The target is a PadR family transcriptional regulator from Alphaproteobacteria, possibly just one domain of it, and the binder is a nanobody of 112 residues.

Target sequence: MTRTRVPSPQTKKILSALLDEGDRGDYGYELIRRLGIKSGTLYPILMRLADQGFMEAEWRDPSPPGRPPRQVYRLTARGVELARQNPPELGRNVRASTGPATA

Starting nanobody: EVQLVESGGGLVQAGGSLRLSCVASGIPIEYDSVAWYRQPPGNERDWVATIHLRSSPYADSVKGRFTVSRDNAKNTLYLQMNSLEPEDTATYYCWDFDRDIWGQGTLVTVSS

Backbone model:
């Protein structure tokens, strides 16, 4: 259940970014911009996460007619679990290192 | 010289079918969000359909009649339009959301 291959550093960053957004999710173009990841890197990872049941996409459009819907990505419950088990590499700093900080 | 070029428009009778093409040059569109829009004469552009990865939402007015698809080997987006109605008369554009690039448009005229 939990013994998937260790996610790549880029996958960990994507998981962390989606974890931060929660049920709201995030747009692909925002992920690209915020994380500095190219579309040719981001979307294969998102598709793999979707195939593995960790992520899902939803078309969301709060706009009136004439504006395009955009796809929003968010973690499934299994994806949240994966993200929590695989935090990104040290962003270090004064992250109050107390919880896993016993580590 | 990134370009999107639409083709396949023309005159068709109501109830007929057309397939539009949007050929992308200078960029691969496989991972892009690309949409079809249409602009009826004297009106604003209206969204028609989008394709992104494996998902393709449609405007209510075209659901069941229009189908969008993509051929990655040809770097081409298609819009299959069936059961055409006079209200479908418009210039049809493709738009790459991620790059903010529009094609020049192809005119579809549906006569009654």
């Amino acid at each position: 259940m939990t013994r998937t291959r260790v996610p790549s550093p880029q996958t960990k960053k994507i998981l962390s970014a989606l974890l931060d957004e929660g049920d709201r999710g995030d747009y692909g173009y925002e992920l690209i911009r915020r994380l500095g990841i190219k579309s040719g890197t981001l979307y294969p990872i998102l598709m793999r996460l979707a195939d593995q049941g960790f992520m899902e996409a939803e078309w969301r459009d709060p706009s009136p007619p004439g504006r395009p819907p955009r796809q929003v990505y968010r973690l499934t419950a299994r994806g949240v679990e994966l993200a929590r088990q695989n935090p990104p590499e040290l962003g270090r700093n004064v992250r109050a290192s107390t919880g896993p900080a016993t580590a | 010289e990134v370009q999107l070029v639409e083709s396949g428009g023309g005159l068709v009778q109501a109830g007929g079918s057309l397939r539009l093409s949007c050929v992308a040059s200078g960029i691969p569109i496989e991972y892009d969000s690309v949409a079809w829009y249409r602009q009826p004469p004297g009106n604003e552009r209206d969204w028609v359909a989008t394709i992104h990865l494996r998902s393709s939402p449609y405007a209510d007015s075209v659901k069941g009649r229009f189908t969008v698809s993509r051929d990655n080997a040809k770097n081409t987006l298609y819009l299959q339009m069936n059961s055409l109605e006079p209200e479908d008369t418009a210039t049809y554009y493709c738009w790459d959301f991620d790059r903010d690039i529009w094609g020049q448009g192809t005119l579809v005229t549906v006569s009654s």

The site on the target combines a helical face (including Y43, P44, M47 and D51), a strand surface (including W59, P69, R70, Q71 and Y73) and a loop (G66 to P68). Residues are numbered sequentially along each chain, not by an antibody scheme.

All structures and effects on binding here are a model's educated guesses, not measurements. Each variant is built on and compared with the baseline, the best design so far, which at first is the starting nanobody.

What happens if we make the swap S55V in the binder's CDR2?

Result: a predicted loss. S55 lies against target W59 and hydrogen-bonds to it, whereas the valine variant cannot be placed reliably on the target. Valine has no hydroxyl, so the missing bond is a plausible cause.

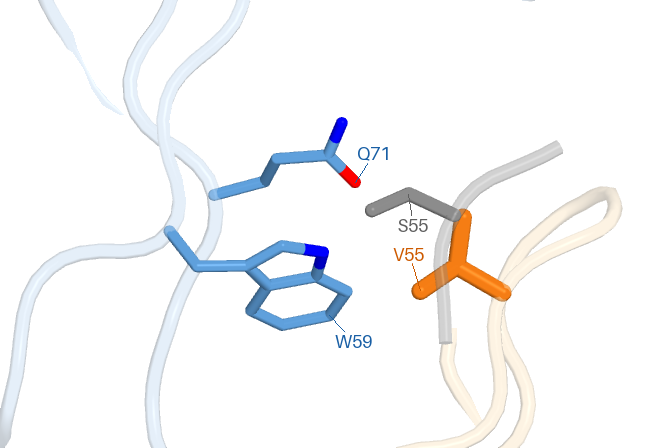
S55V beside target W59 and Q71, with the old side chain gray, the new one orange and target residues blue. Only one of the repeated predictions is pictured each time, with dashes for its possible hydrogen bonds; the discussion ignores those that don't recur across predictions.

How does Y31M, in CDR1, fare?

Result: it is predicted to bind more weakly. The binder's tyrosine rests on target G40, Y43 and P44; with methionine, the binding position becomes uncertain. A flexible chain may be a poor substitute for a broad ring on this helical surface.

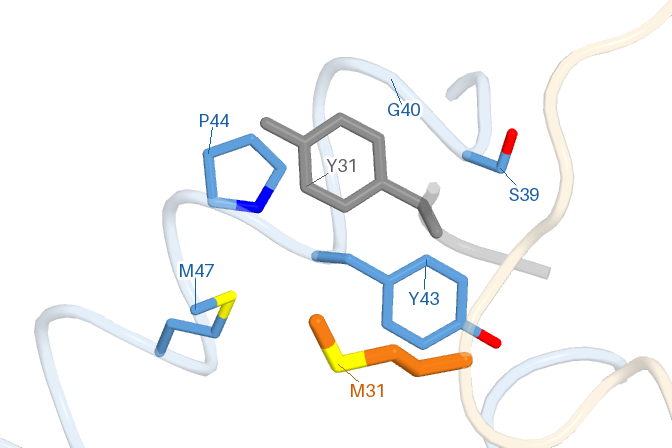
Y31M, laid onto the earlier design's pose, with target S39, G40, Y43, P44 and M47.

What does a lysine do at binder position 55, as S55K?

Result: the swap is predicted to be damaging. No dependable complex emerges to replace the one in which serine bonds to target W59. Lysine can donate hydrogen bonds, but is long and charged, so together with valine it suggests that this spot suits a small hydroxyl side chain.

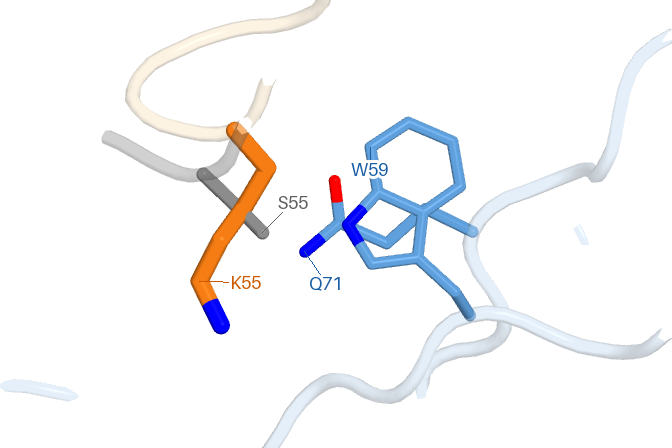
S55K with target W59 and Q71.

And L53F, also in CDR2?

Result: weaker binding is predicted. L53 nestles against target Y43 and M47, while the phenylalanine variant has no trustworthy placement. Both side chains are hydrophobic, so the ring's bulk or shape may be the difficulty.

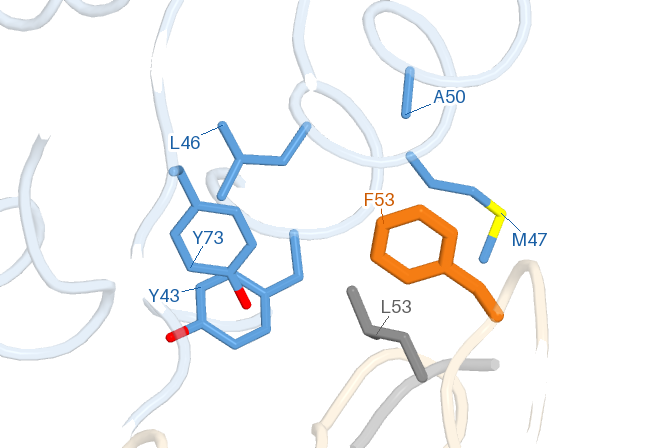
L53F with target Y43, L46, M47, A50 and Y73.

What follows from T50S, which removes a methyl group in CDR2?

Result: the swap is predicted to be tolerated, with essentially no change, and the baseline stays. Threonine touches target W59, while serine only grazes target P68. That threonine contact apparently contributes little.

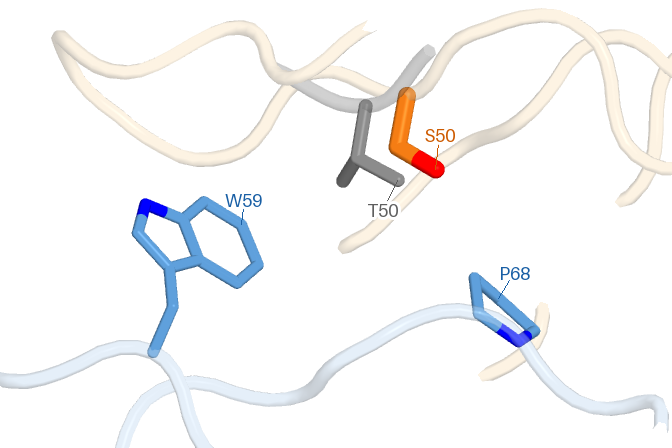
T50S with target W59 and P68.

What if L53G takes away the side chain at binder position 53?

Result: a predicted loss. The leucine's contacts with target Y43 and M47 are gone, and the model cannot settle on a binding position. With phenylalanine also unfavorable, the inference is that this patch needs a hydrophobic group of about leucine's size and shape.

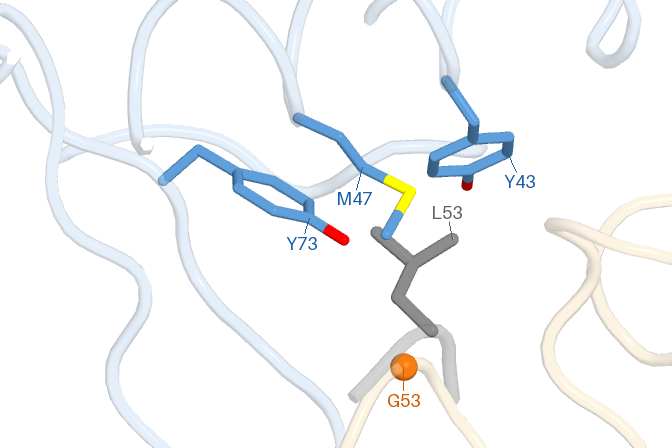
L53G with target Y43, M47 and Y73.

How does the binder respond to P57L in CDR2?

Result: a large predicted gain, and this variant becomes the baseline. Proline touches target W59; leucine keeps that contact and reaches target P69 too. Over in CDR3, the F97 backbone gains a hydrogen bond to target R70, and D98 forms a salt bridge with the same arginine. Leucine's longer hydrophobic reach probably seats the binder better along the strands, which could account for those distant gains.

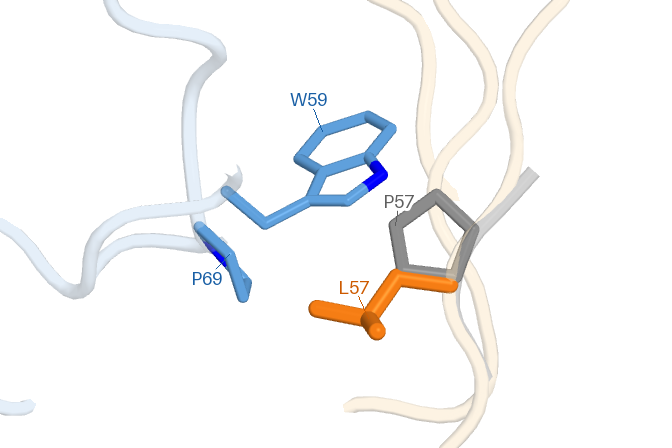
P57L with target W59 and P69.

What do Y31H in CDR1 and R54Q in CDR2 do together?

Result: the variant is predicted to bind much more weakly. In the baseline, Y31 covers target S39, G40, Y43 and P44. Histidine hydrogen-bonds to S39 and still meets Y43, but gives up G40 and P44. Binder R54 leans on target M47 and forms a salt bridge with target D51, while neutral glutamine holds no lasting contact. Either swap, or both, could be responsible.

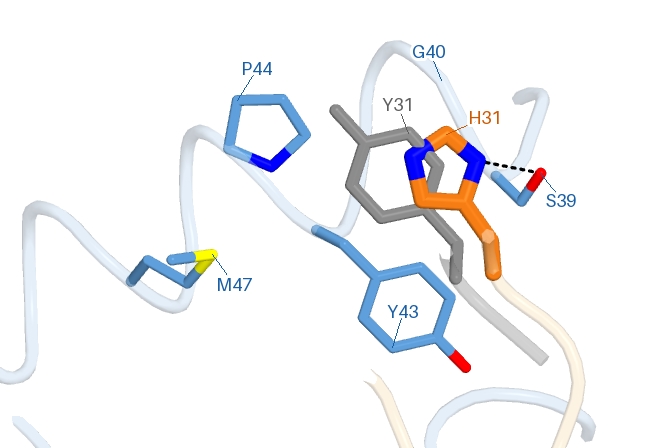
Y31H, from the variant that also carries R54Q, with target S39, G40, Y43, P44 and M47.

What about S33T, which adds a methyl group in CDR1?

Result: binding is predicted to weaken. Serine only brushes target R70, whereas threonine presses against it and hydrogen-bonds to it. Binder F97 picks up contact with target R67 but loses its backbone bond to R70. The new bond may come at the expense of a better arrangement around that arginine.

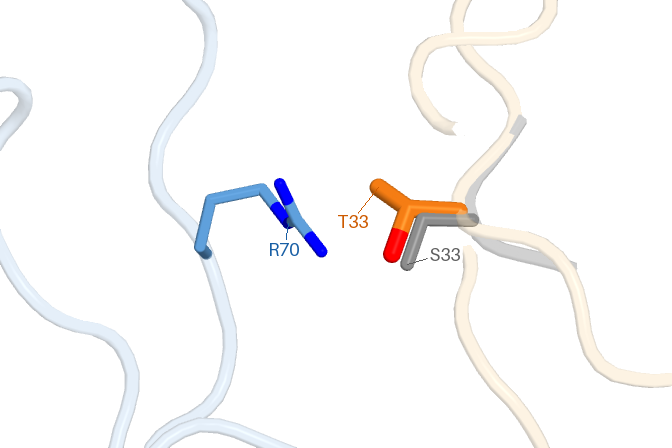
S33T with target R70.

Where does F97L, in CDR3, take us?

Result: this variant is predicted to bind more tightly and is the new baseline, carrying P57L with it. Leucine lies against target P68 and R70, as phenylalanine does, yet the backbone hydrogen bond to R70 disappears. The contacts do not explain the gain, though they show that this bond is dispensable here.

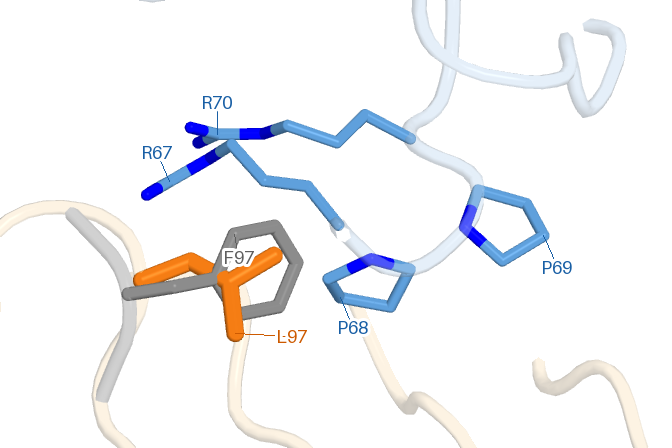
F97L with target R67, P68, P69 and R70.

What happens with serine at binder position 53, as L53S?

Result: a large predicted loss. Where leucine fits against target Y43 and M47, serine merely skims M47. A short polar side chain presumably leaves this hydrophobic patch uncovered, in keeping with the glycine variant.

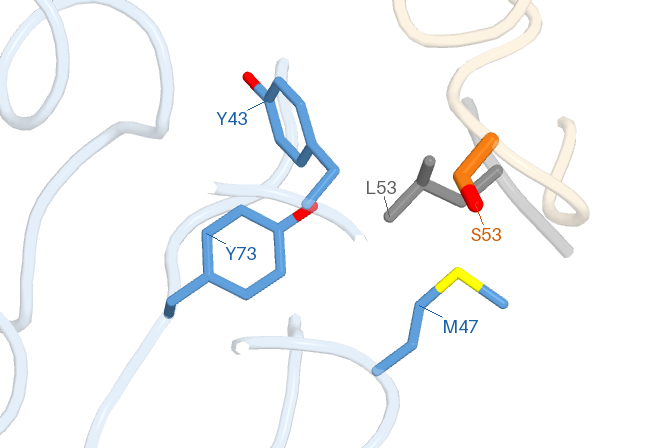
L53S with target Y43, M47 and Y73.

How does D98N, an acid-to-amide swap in CDR3, turn out?

Result: it is predicted to be severely damaging. The aspartate's salt bridge with target R70 becomes a hydrogen bond from neutral asparagine. Since the two side chains are nearly the same shape, the negative charge is very likely what counts.

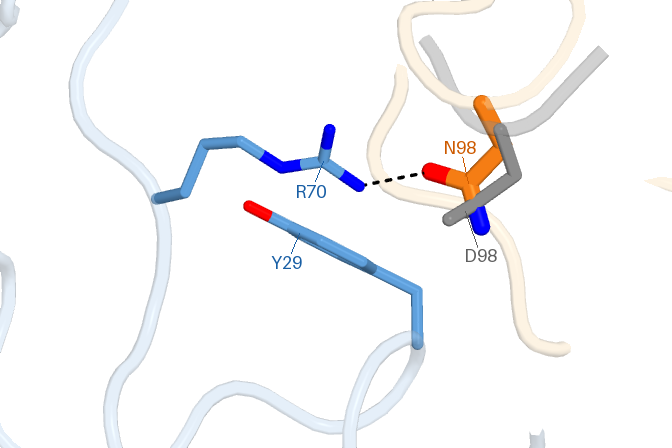
D98N with target Y29 and R70.

What comes of pairing I51T in CDR2 with R99A in CDR3?

Result: the pair is predicted to be advantageous, and both swaps join the baseline. Binder position 51 has only a glancing contact with target W59 before and after, and position 99 has no steady partner either way. Framework residue Y37 even loses a hydrogen bond to the backbone of target G66. These contacts leave the gain unexplained, and neither swap can be credited alone.

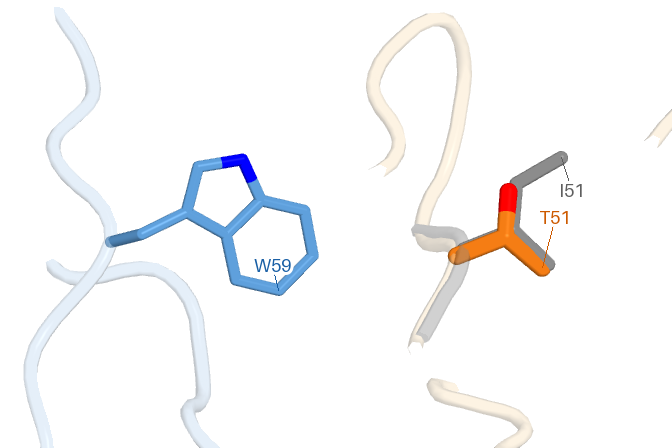
I51T, from the variant that also carries R99A, with target W59.

What does an acid do at binder position 31, as Y31D?

Result: much weaker binding is predicted. Aspartate keeps contact with target S39 and Y43 but loses G40 and P44, just as histidine does. Taken with methionine, this suggests that the helix is best covered by a large ring like tyrosine's.

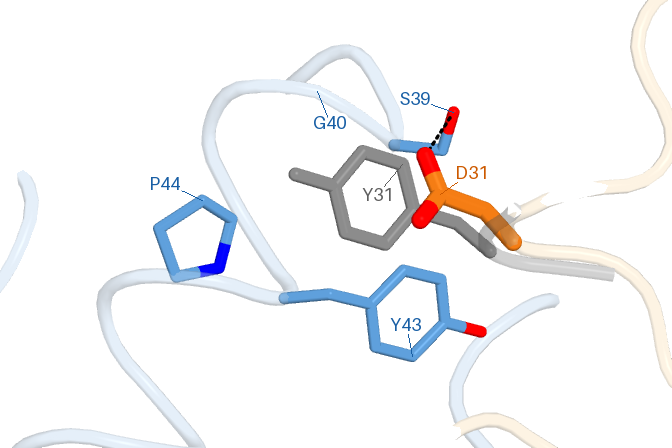
Y31D with target S39, G40, Y43 and P44.

How do T50I and R54H, both in CDR2, fare together?

Result: a predicted loss. Isoleucine extends the threonine's contact with target W59 to P68 and P69, but binder A35 loses touch with P68. Histidine at 54 forfeits the salt bridge with target D51 and scarcely reaches M47. Crowding at 50 and the lost charge pair are both candidates, and this variant cannot separate them.

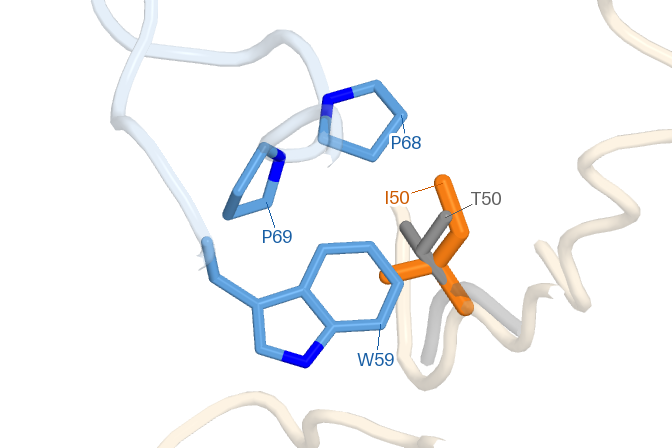
T50I, from the variant that also carries R54H, with target W59, P68 and P69.

And what does T50M do on its own?

Result: it is predicted to bind more weakly. Methionine keeps the contact with target W59 and adds P68, so extra contact alone is no benefit. Given that serine is tolerated, binder position 50 may have room only for a small side chain.

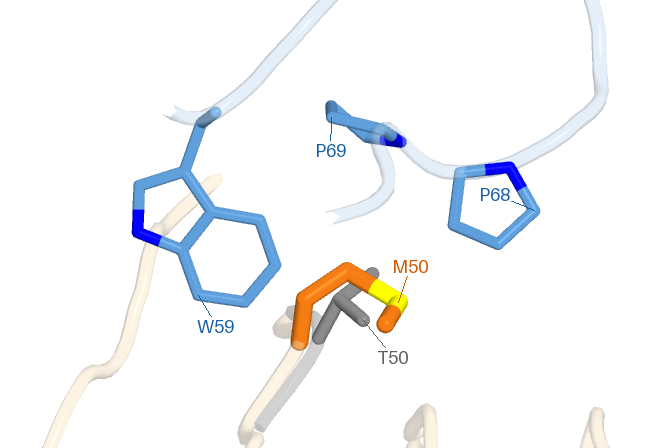
T50M with target W59, P68 and P69.

The best design overall carries I51T, P57L, F97L and R99A. It is predicted to bind far more tightly than the starting nanobody, and its interface is modelled with confidence.

Final nanobody: EVQLVESGGGLVQAGGSLRLSCVASGIPIEYDSVAWYRQPPGNERDWVATTHLRSSLYADSVKGRFTVSRDNAKNTLYLQMNSLEPEDTATYYCWDLDADIWGQGTLVTVSS

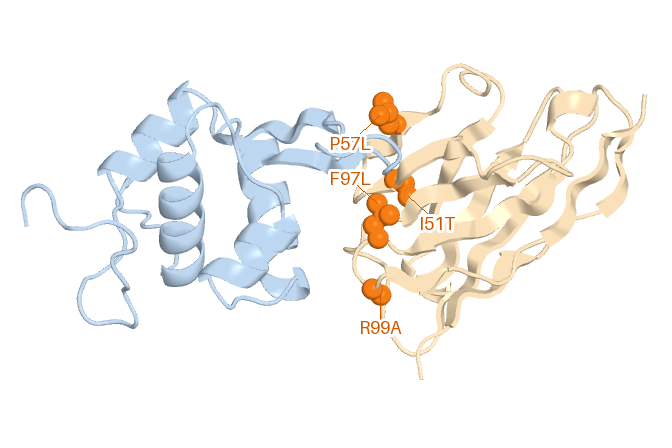
The final complex, with the target pale blue, the binder pale orange and the side chains that differ from the start as orange spheres.

So what does this target want from a binder? On the helical face, the predictions favor tyrosine at binder position 31, spanning target S39, G40, Y43 and P44, and leucine at 53 against target Y43 and M47. Arginine at 54, paired with target D51, looks worth keeping, although it is only ever changed alongside another residue. Binder H52 hydrogen-bonds to target Q71 and Y73 but is untested.

Along the strands and loop, the predictions favor serine at 55 to bond with target W59, leucine at 57 to bridge W59 and P69, and a small side chain at 50. They prefer leucine to phenylalanine at 97, beside target P68 and R70, and strongly favor a negative charge at 98 opposite R70. Binder A35, Y37, W47 and W95, also untested, surround target P68.

The predictions argue against giving up the tyrosine at 31, enlarging or shrinking the leucine at 53, putting valine or lysine at 55, adding bulk at 33 or 50, and neutralizing 98. Here an added contact or hydrogen bond is no guarantee of tighter predicted binding.